Biochemist: This site on a YhcH/YjgK/YiaL family protein from the Terrabacteria group mixes nonpolar patches with acidic and basic side chains. How does a binder cover the patches without burying unpaired charges?

The target is: MLTTSIGLIQKYDYLEEKFKKGYEFLRNTDLKALPLGRVDIDGDEVFASVQEYTTMPADACRYESHDLYFDIQYVVEGQEQFGYTKRAGLEEEAPYNEADDIVFFKEPEQGGAVLLKAGDCAVVAPEDAHKPRCIAGTPCKVRKIVVKVRV

The starting minibinder is: RLDFRHATARLTDRGTVFLDFESREDFAAFLAANGLTADPDEDFYEITFRIGDREYTLYAQPEISPLGRLYPDRIKASLLGPLTEADLQ

Co-folded model of the target and the binder:
Amino acid sequence: MLTTSIGLIQKYDYLEEKFKKGYEFLRNTDLKALPLGRVDIDGDEVFASVQEYTTMPADACRYESHDLYFDIQYVVEGQEQFGYTKRAGLEEEAPYNEADDIVFFKEPEQGGAVLLKAGDCAVVAPEDAHKPRCIAGTPCKVRKIVVKVRV
Amino acid sequence: RLDFRHATARLTDRGTVFLDFESREDFAAFLAANGLTADPDEDFYEITFRIGDREYTLYAQPEISPLGRLYPDRIKASLLGPLTEADLQ
């Protein structure tokens, strides 16, 4: 997992060109004005999912992974605790959902977290398990852009 | 007491209830069954209300899939407040 502010993401510009398309989209688009749901950047190779939700207690949130896409998760408004652990060795809560490119895990014994505030991002690979949507302080509304980058 | 007949409900270990509504009609019926109303044209709901001496907050929004598919008629909600499994039965 990589985590930084979007203003610094270019210091990590050693990733593939598809990531650069994702970073340029996040830096140059009026993200507050985007409609909810999918926004195309480069067809199925790079696209955004515009999401809004209220954060929940950590025990109501689940670790998840994706097989087909990296996530560039960018917080536009609000804040959340963003959990991280390695995917390897986790017990699946249900089989991989191919239609949604998602698998959920039973709560592991250990994991870390970072606070993502407005302007912060995290990049997760298929080998990362992440636990989004967790309360940081009190429940708050989060507007988040998840850029999907095809593996 | 709360009426869950119009929702698919599940309880977490810390008393958070997740509610799934297959349609906005089911969401509206859930609200009405609990003495609540909301603007049907909104996309985000935060409703704080009381039943007896207990306070609850309902958070609700349309379902968005992990790949960004918007389901404008499916509502995902969470309910915070003093709840047990007995309250769901």

Structural biologist: We can compare each mutant with the reference, the best design so far. All structures and binding outcomes here are computed, not measured.

Biochemist: Does binding get worse or better with D13S and I51R?

Structural biologist: Neither, by prediction, so the starting design remains the reference. Binder Asp13 only grazes target Asp59, and serine there makes no lasting contact. Neither does isoleucine or arginine at binder position 51, so these edits seem to put little at stake.

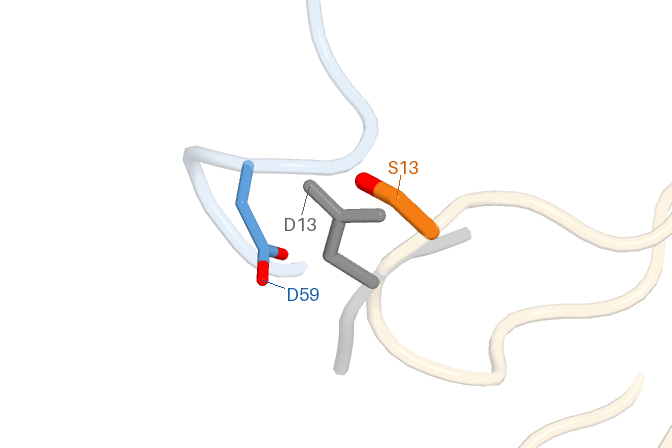
D13S beside target Asp59, with the old side chain gray, the new one orange and target residues blue. In every panel, a dashed line is a polar contact in that particular model; the text follows the consensus of the predictions, so the two can differ.

Biochemist: Would Y59L with L67I make a stronger or weaker binder?

Structural biologist: Much weaker, as computed. Binder Tyr59 rests against target Thr54, and binder Leu67 against target Phe47, Tyr69, Asp100 and Asp101. The mutant cannot be placed reliably. Both replacements are nonpolar, so shape may matter, but either could be responsible.

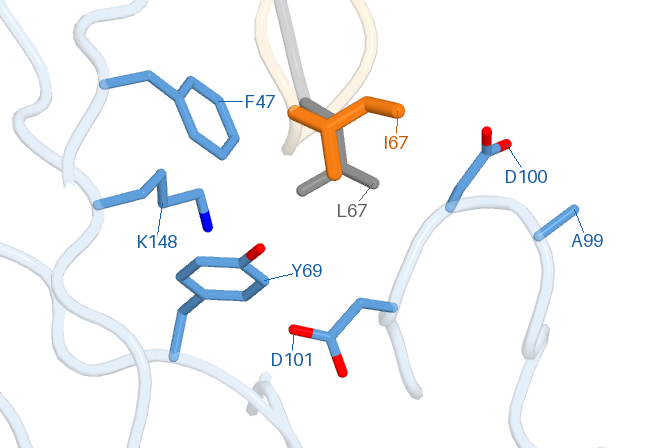
L67I with target Phe47, Tyr69, Asp100 and Asp101.

Biochemist: Suppose someone swaps in L67T and L80P. Is that an upgrade?

Structural biologist: Yes, a large predicted upgrade, and the new reference. Both edits lie in loops. Binder Thr67 keeps target Phe47 and Asp100, while Pro80 settles on target Asp59 and Ala60; Leu80 only skims target Pro57 and Pro139. The binder shifts, pairing its Asp13 with target Lys106. Threonine may suit the acidic surroundings and proline may stiffen its loop, but neither earns the credit alone.

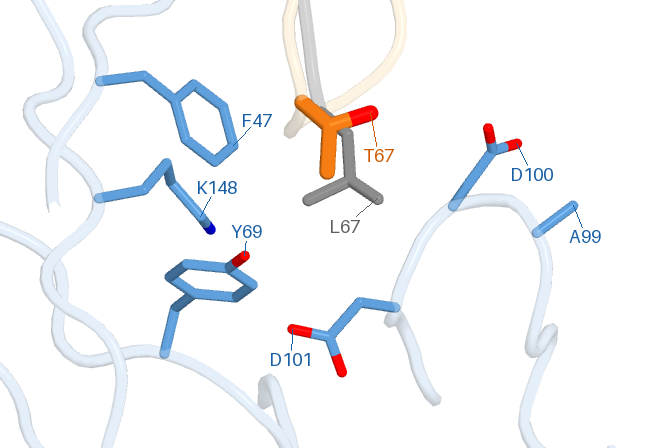
L67T with target Phe47, Tyr69, Asp100 and Asp101.

Biochemist: I'm thinking about T12Y with S65R. Worth it?

Structural biologist: Probably not; binding is predicted to fall sharply. Binder Tyr12 keeps threonine's contact with target Glu93 and hydrogen-bonds to target Arg62. Binder Arg65 replaces a glancing serine and forms a salt bridge with target Asp100. The bridge to target Lys106 disappears, however, so the added bulk may disturb the fit elsewhere.

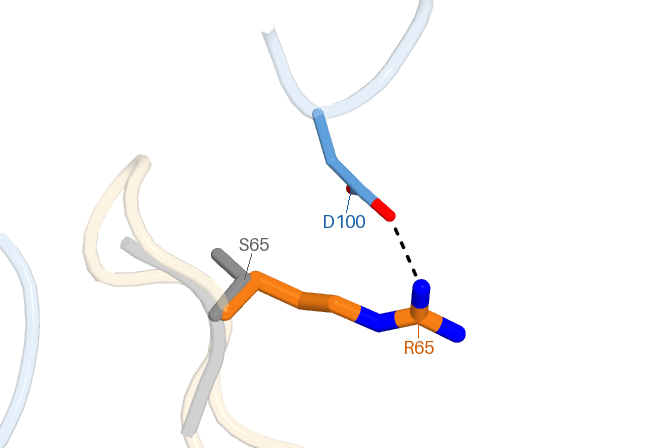
S65R beside target Asp100.

Biochemist: If we make Y59I and G68E, do we lose affinity?

Structural biologist: Yes, predicted affinity falls steeply, with no dependable pose. In the reference, binder Tyr59 covers target Met56 and Pro57, and the backbone of binder Gly68 hydrogen-bonds to target Arg38 and Ser49. Isoleucine lacks the broad ring, and glutamate may crowd that close backbone approach.

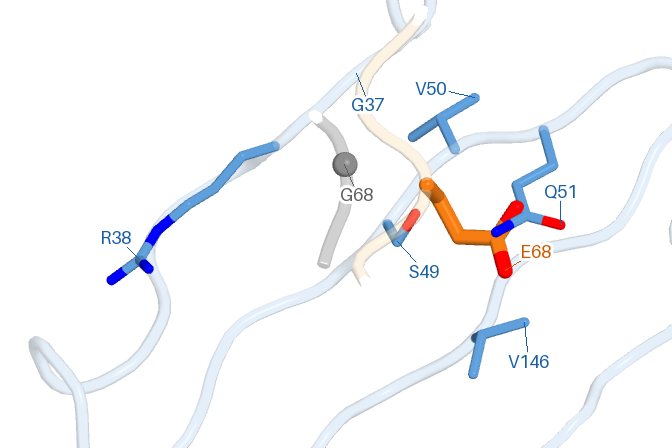
G68E laid onto the reference pose, near target Gly37, Arg38 and Ser49.

Biochemist: Is binding worse or better with Q61M and K76E?

Structural biologist: Better, the predictions say, and this mutant becomes the reference. On binder strand 4, Met61 trades glutamine's contacts with target Tyr53 and Thr54 for packing against target Met56. On binder strand 5, Lys76 has no steady partner, whereas Glu76 forms a salt bridge with target Arg133. Nonpolar packing, charge pairing or both could explain the gain.

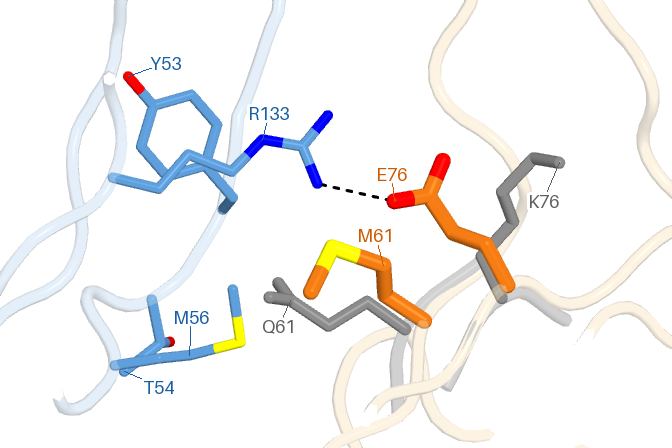
Q61M and K76E with target Tyr53, Thr54, Met56 and Arg133.

Biochemist: Would you call the R14D, R69I mutant stronger or weaker?

Structural biologist: Weaker, as modelled. Binder Arg14 bridges target Asp59 and Glu107; aspartate hardly reaches Glu107 and brings a like charge. Binder Ile69 also loses arginine's hydrogen bond to the backbone of target Ala99. Both loops thus give up polar attachments.

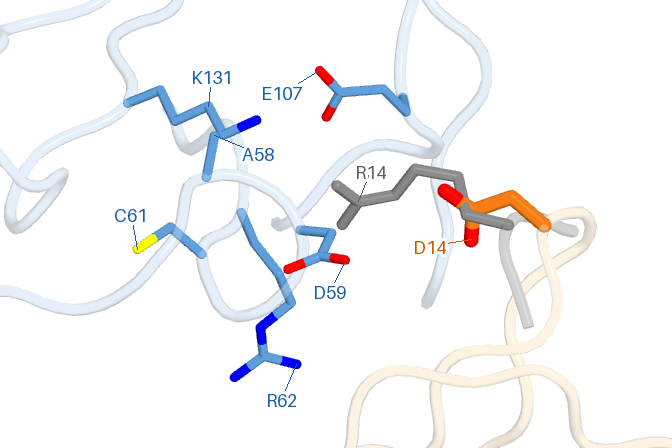
R14D with target Asp59, Cys61, Glu107 and Lys131.

Biochemist: Would swapping in T12R and R14Y be an upgrade?

Structural biologist: No, a large predicted downgrade, with the binder's placement uncertain. Arginine at binder position 12 might seem suited to target Glu93, which threonine touches. But tyrosine at 14 cannot replace arginine's salt bridges, and a positive charge nearby apparently doesn't compensate.

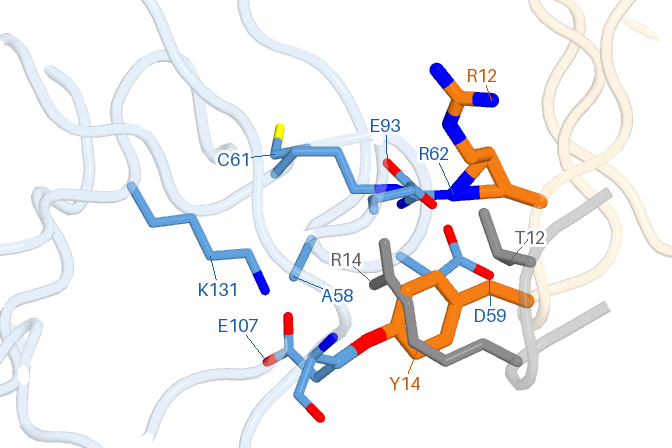
T12R and R14Y with target Asp59, Glu93 and Glu107.

Biochemist: Is Y59I with E76Q worth making?

Structural biologist: Probably not; a steep fall is predicted, and no clear pose emerges. Isoleucine removes the binder ring lying across target Met56, Pro57 and Ala60, while glutamine removes the charge facing target Arg133. Either loss could matter.

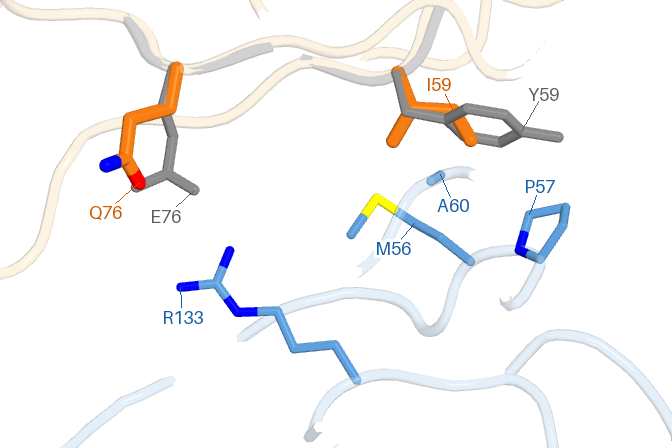
Y59I and E76Q laid onto the reference pose, with target Met56, Pro57, Ala60 and Arg133.

Biochemist: Do F44Y and S78R cost us affinity?

Structural biologist: Yes, computed affinity drops greatly. Binder Phe44 touches target Thr54 and Met56, but tyrosine keeps only Thr54. Binder Ser78 hydrogen-bonds to the backbone of target Ala60. Arginine reaches Met56, yet loses that bond and sits near target Arg62, which probably repels it.

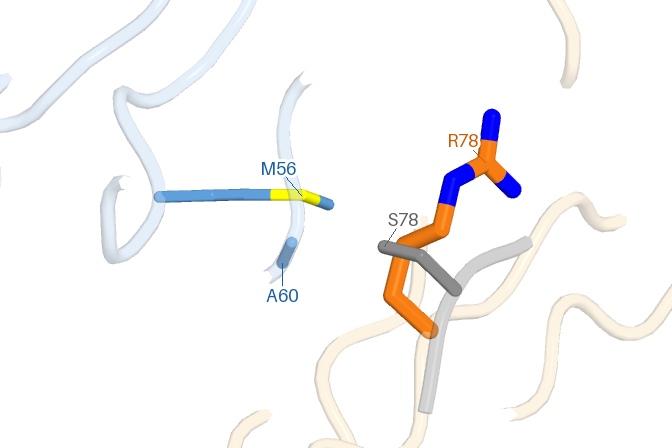
S78R with target Met56 and Ala60.

Biochemist: Do F18M and G68H make binding worse or better?

Structural biologist: Far worse, by prediction. Binder Phe18, on strand 2, lies against target Ala60 and Arg62, and flexible methionine may cover them less well. Histidine may not fit where the binder's glycine approaches target Arg38. Without a trustworthy pose, both remain inferences.

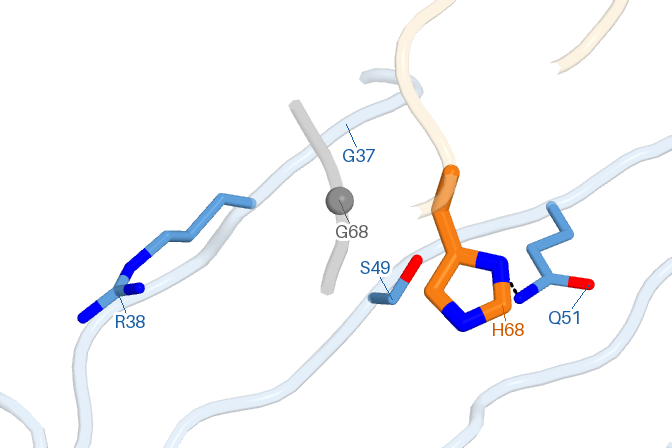
G68H with target Gly37, Arg38, Ser49 and Gln51.

Biochemist: With R14D and I64L, is the binder stronger or weaker?

Structural biologist: Much weaker in the models, which settle on no pose. Aspartate again puts a negative charge where arginine pairs with two target acids. Binder Ile64 nestles against target Gln51, Tyr53 and Arg133, and leucine's different branching may spoil that fit.

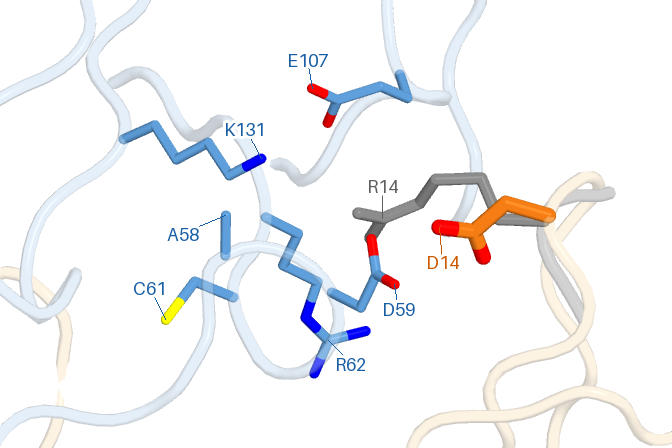
R14D laid onto the reference pose, with target Asp59, Cys61 and Glu107.

Biochemist: Suppose R14Y goes in with F18Y. An upgrade?

Structural biologist: No, a major predicted downgrade, and the placement is unreliable. Binder position 14 loses the charge behind its salt bridges, while position 18 keeps its ring and gains a hydroxyl. The lost charge seems the likelier cause, though this pair cannot prove it.

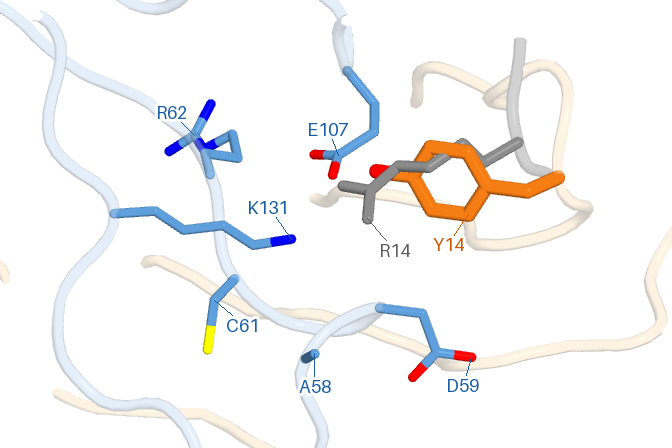
R14Y with target Asp59, Cys61, Glu107 and Lys131.

Biochemist: What about F18Y with G68E? Worth it?

Structural biologist: Probably not; binding is expected to fall a long way. Binder Tyr18 retains phenylalanine's contacts, adds target Glu93 and hydrogen-bonds to the backbone of target Cys61. But binder Glu68 merely brushes target Arg38, losing both of glycine's backbone hydrogen bonds. That loss may outweigh the additions.

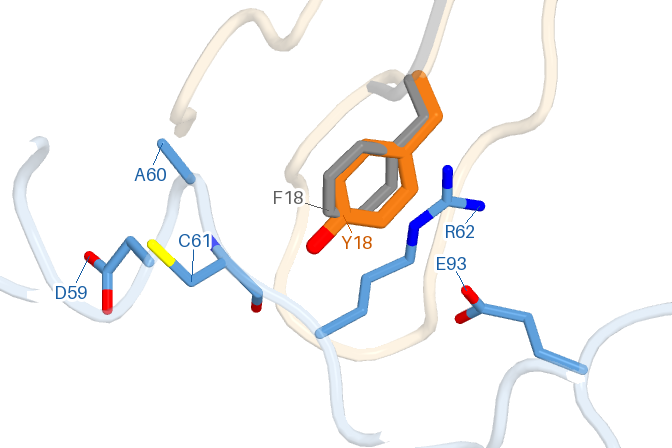
F18Y with target Ala60, Cys61, Arg62 and Glu93.

Biochemist: If we make F18D and T67L, do we lose affinity?

Structural biologist: Yes, predicted affinity falls sharply. Binder Asp18 exchanges the ring's packing for a salt bridge with target Arg62. Restored binder Leu67 touches target Tyr69, Asp100 and Asp101 besides Phe47, threonine's partner. Elsewhere, the bridge to target Lys106 and the hydrogen bond to target Ala60 disappear. Losing the ring, covering acids with leucine, or both may be costly.

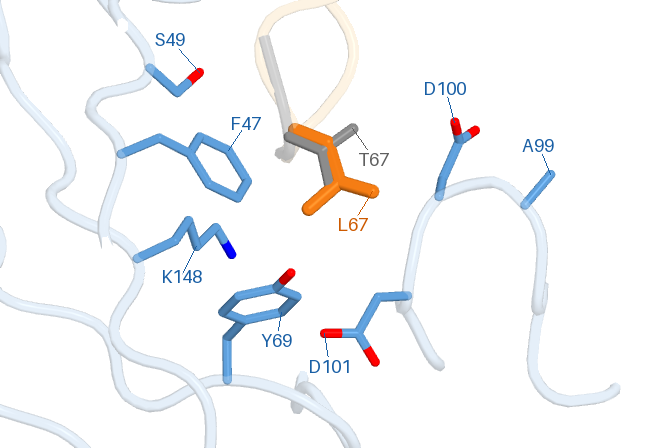
T67L with target Phe47, Tyr69, Asp100 and Asp101.

Biochemist: Does binding get worse or better with T16H and P80N?

Structural biologist: Much worse, as computed. Binder Thr16 hydrogen-bonds to the backbone of target Asp59; histidine also bonds to that residue and adds packing around it. Binder Asn80, though, loses proline's hold on target Asp59 and Ala60. The binder shifts and its Arg14 loses contacts, suggesting that this patch prefers the more compact pair.

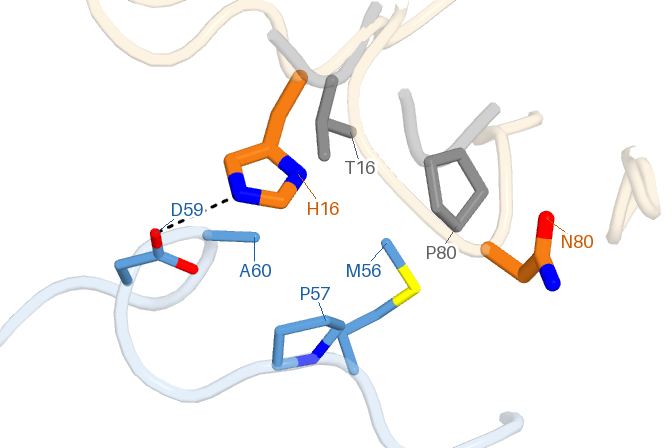
T16H and P80N, with the old binder laid onto the new pose, beside target Met56, Pro57, Asp59 and Ala60.

Biochemist: Would G68Y with R69K be stronger or weaker?

Structural biologist: Far weaker by prediction, without a convincing pose. Tyrosine may obstruct the binder backbone's approach to target Arg38 and Ser49, and lysine may not reproduce arginine's hydrogen bond to target Ala99.

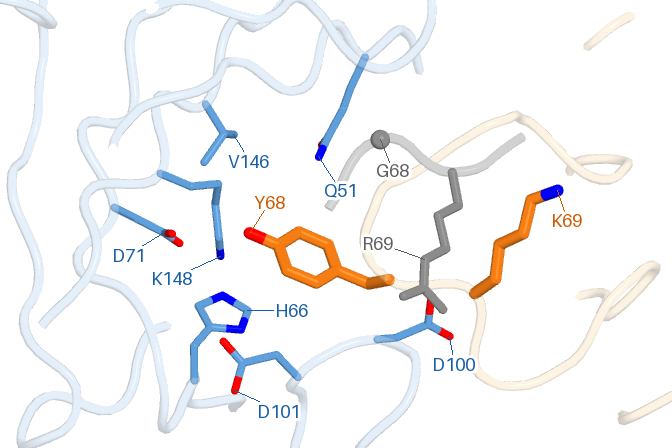
G68Y and R69K laid onto the reference pose, near target Gln51, His66, Asp100 and Asp101.

Biochemist: Would swapping in Y59L and E76Y be an upgrade?

Structural biologist: No, a large modelled downgrade, leaving the binder's position in doubt. Leucine probably covers target Met56, Pro57 and Ala60 less well than the ring, and tyrosine cannot replace glutamate's salt bridge to target Arg133.

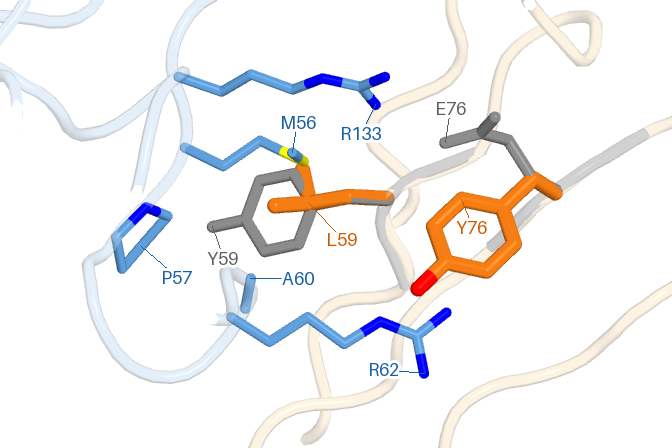
Y59L and E76Y laid onto the reference pose, with target Met56, Pro57, Ala60 and Arg133.

Biochemist: Which design comes out best overall?

Structural biologist: The reference carrying Q61M, L67T, K76E and L80P. It is predicted to bind far better than the start, with a confidently modelled interface.

Its sequence is: RLDFRHATARLTDRGTVFLDFESREDFAAFLAANGLTADPDEDFYEITFRIGDREYTLYAMPEISPTGRLYPDRIEASLPGPLTEADLQ

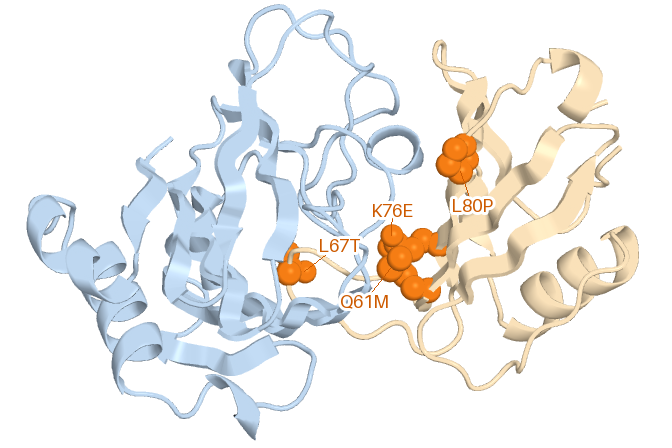
The final complex, with the target pale blue, the binder pale orange and side chains that differ from the start as orange spheres.

Biochemist: So what does this target want from a binder?

Structural biologist: The predictions favor nonpolar cover for target Met56, Pro57 and Ala60, supplied by binder Phe18, Phe44, Tyr59, Met61 and Pro80. Around it they favor matched charges: binder Arg14 with target Asp59 and Glu107, binder Glu76 with target Arg133, and binder Asp13 with target Lys106. In the binder's loop, they favor a small threonine at 67 against target Phe47, and glycine at 68 for backbone hydrogen bonds.

They argue against a large side chain at binder position 68, losing the rings at 18 or 59, removing the charges at 14 or 76, and placing arginine beside target Arg62. An extra salt bridge need not repay a disturbed fit. Because the edits all come in pairs, each single-position preference remains an inference.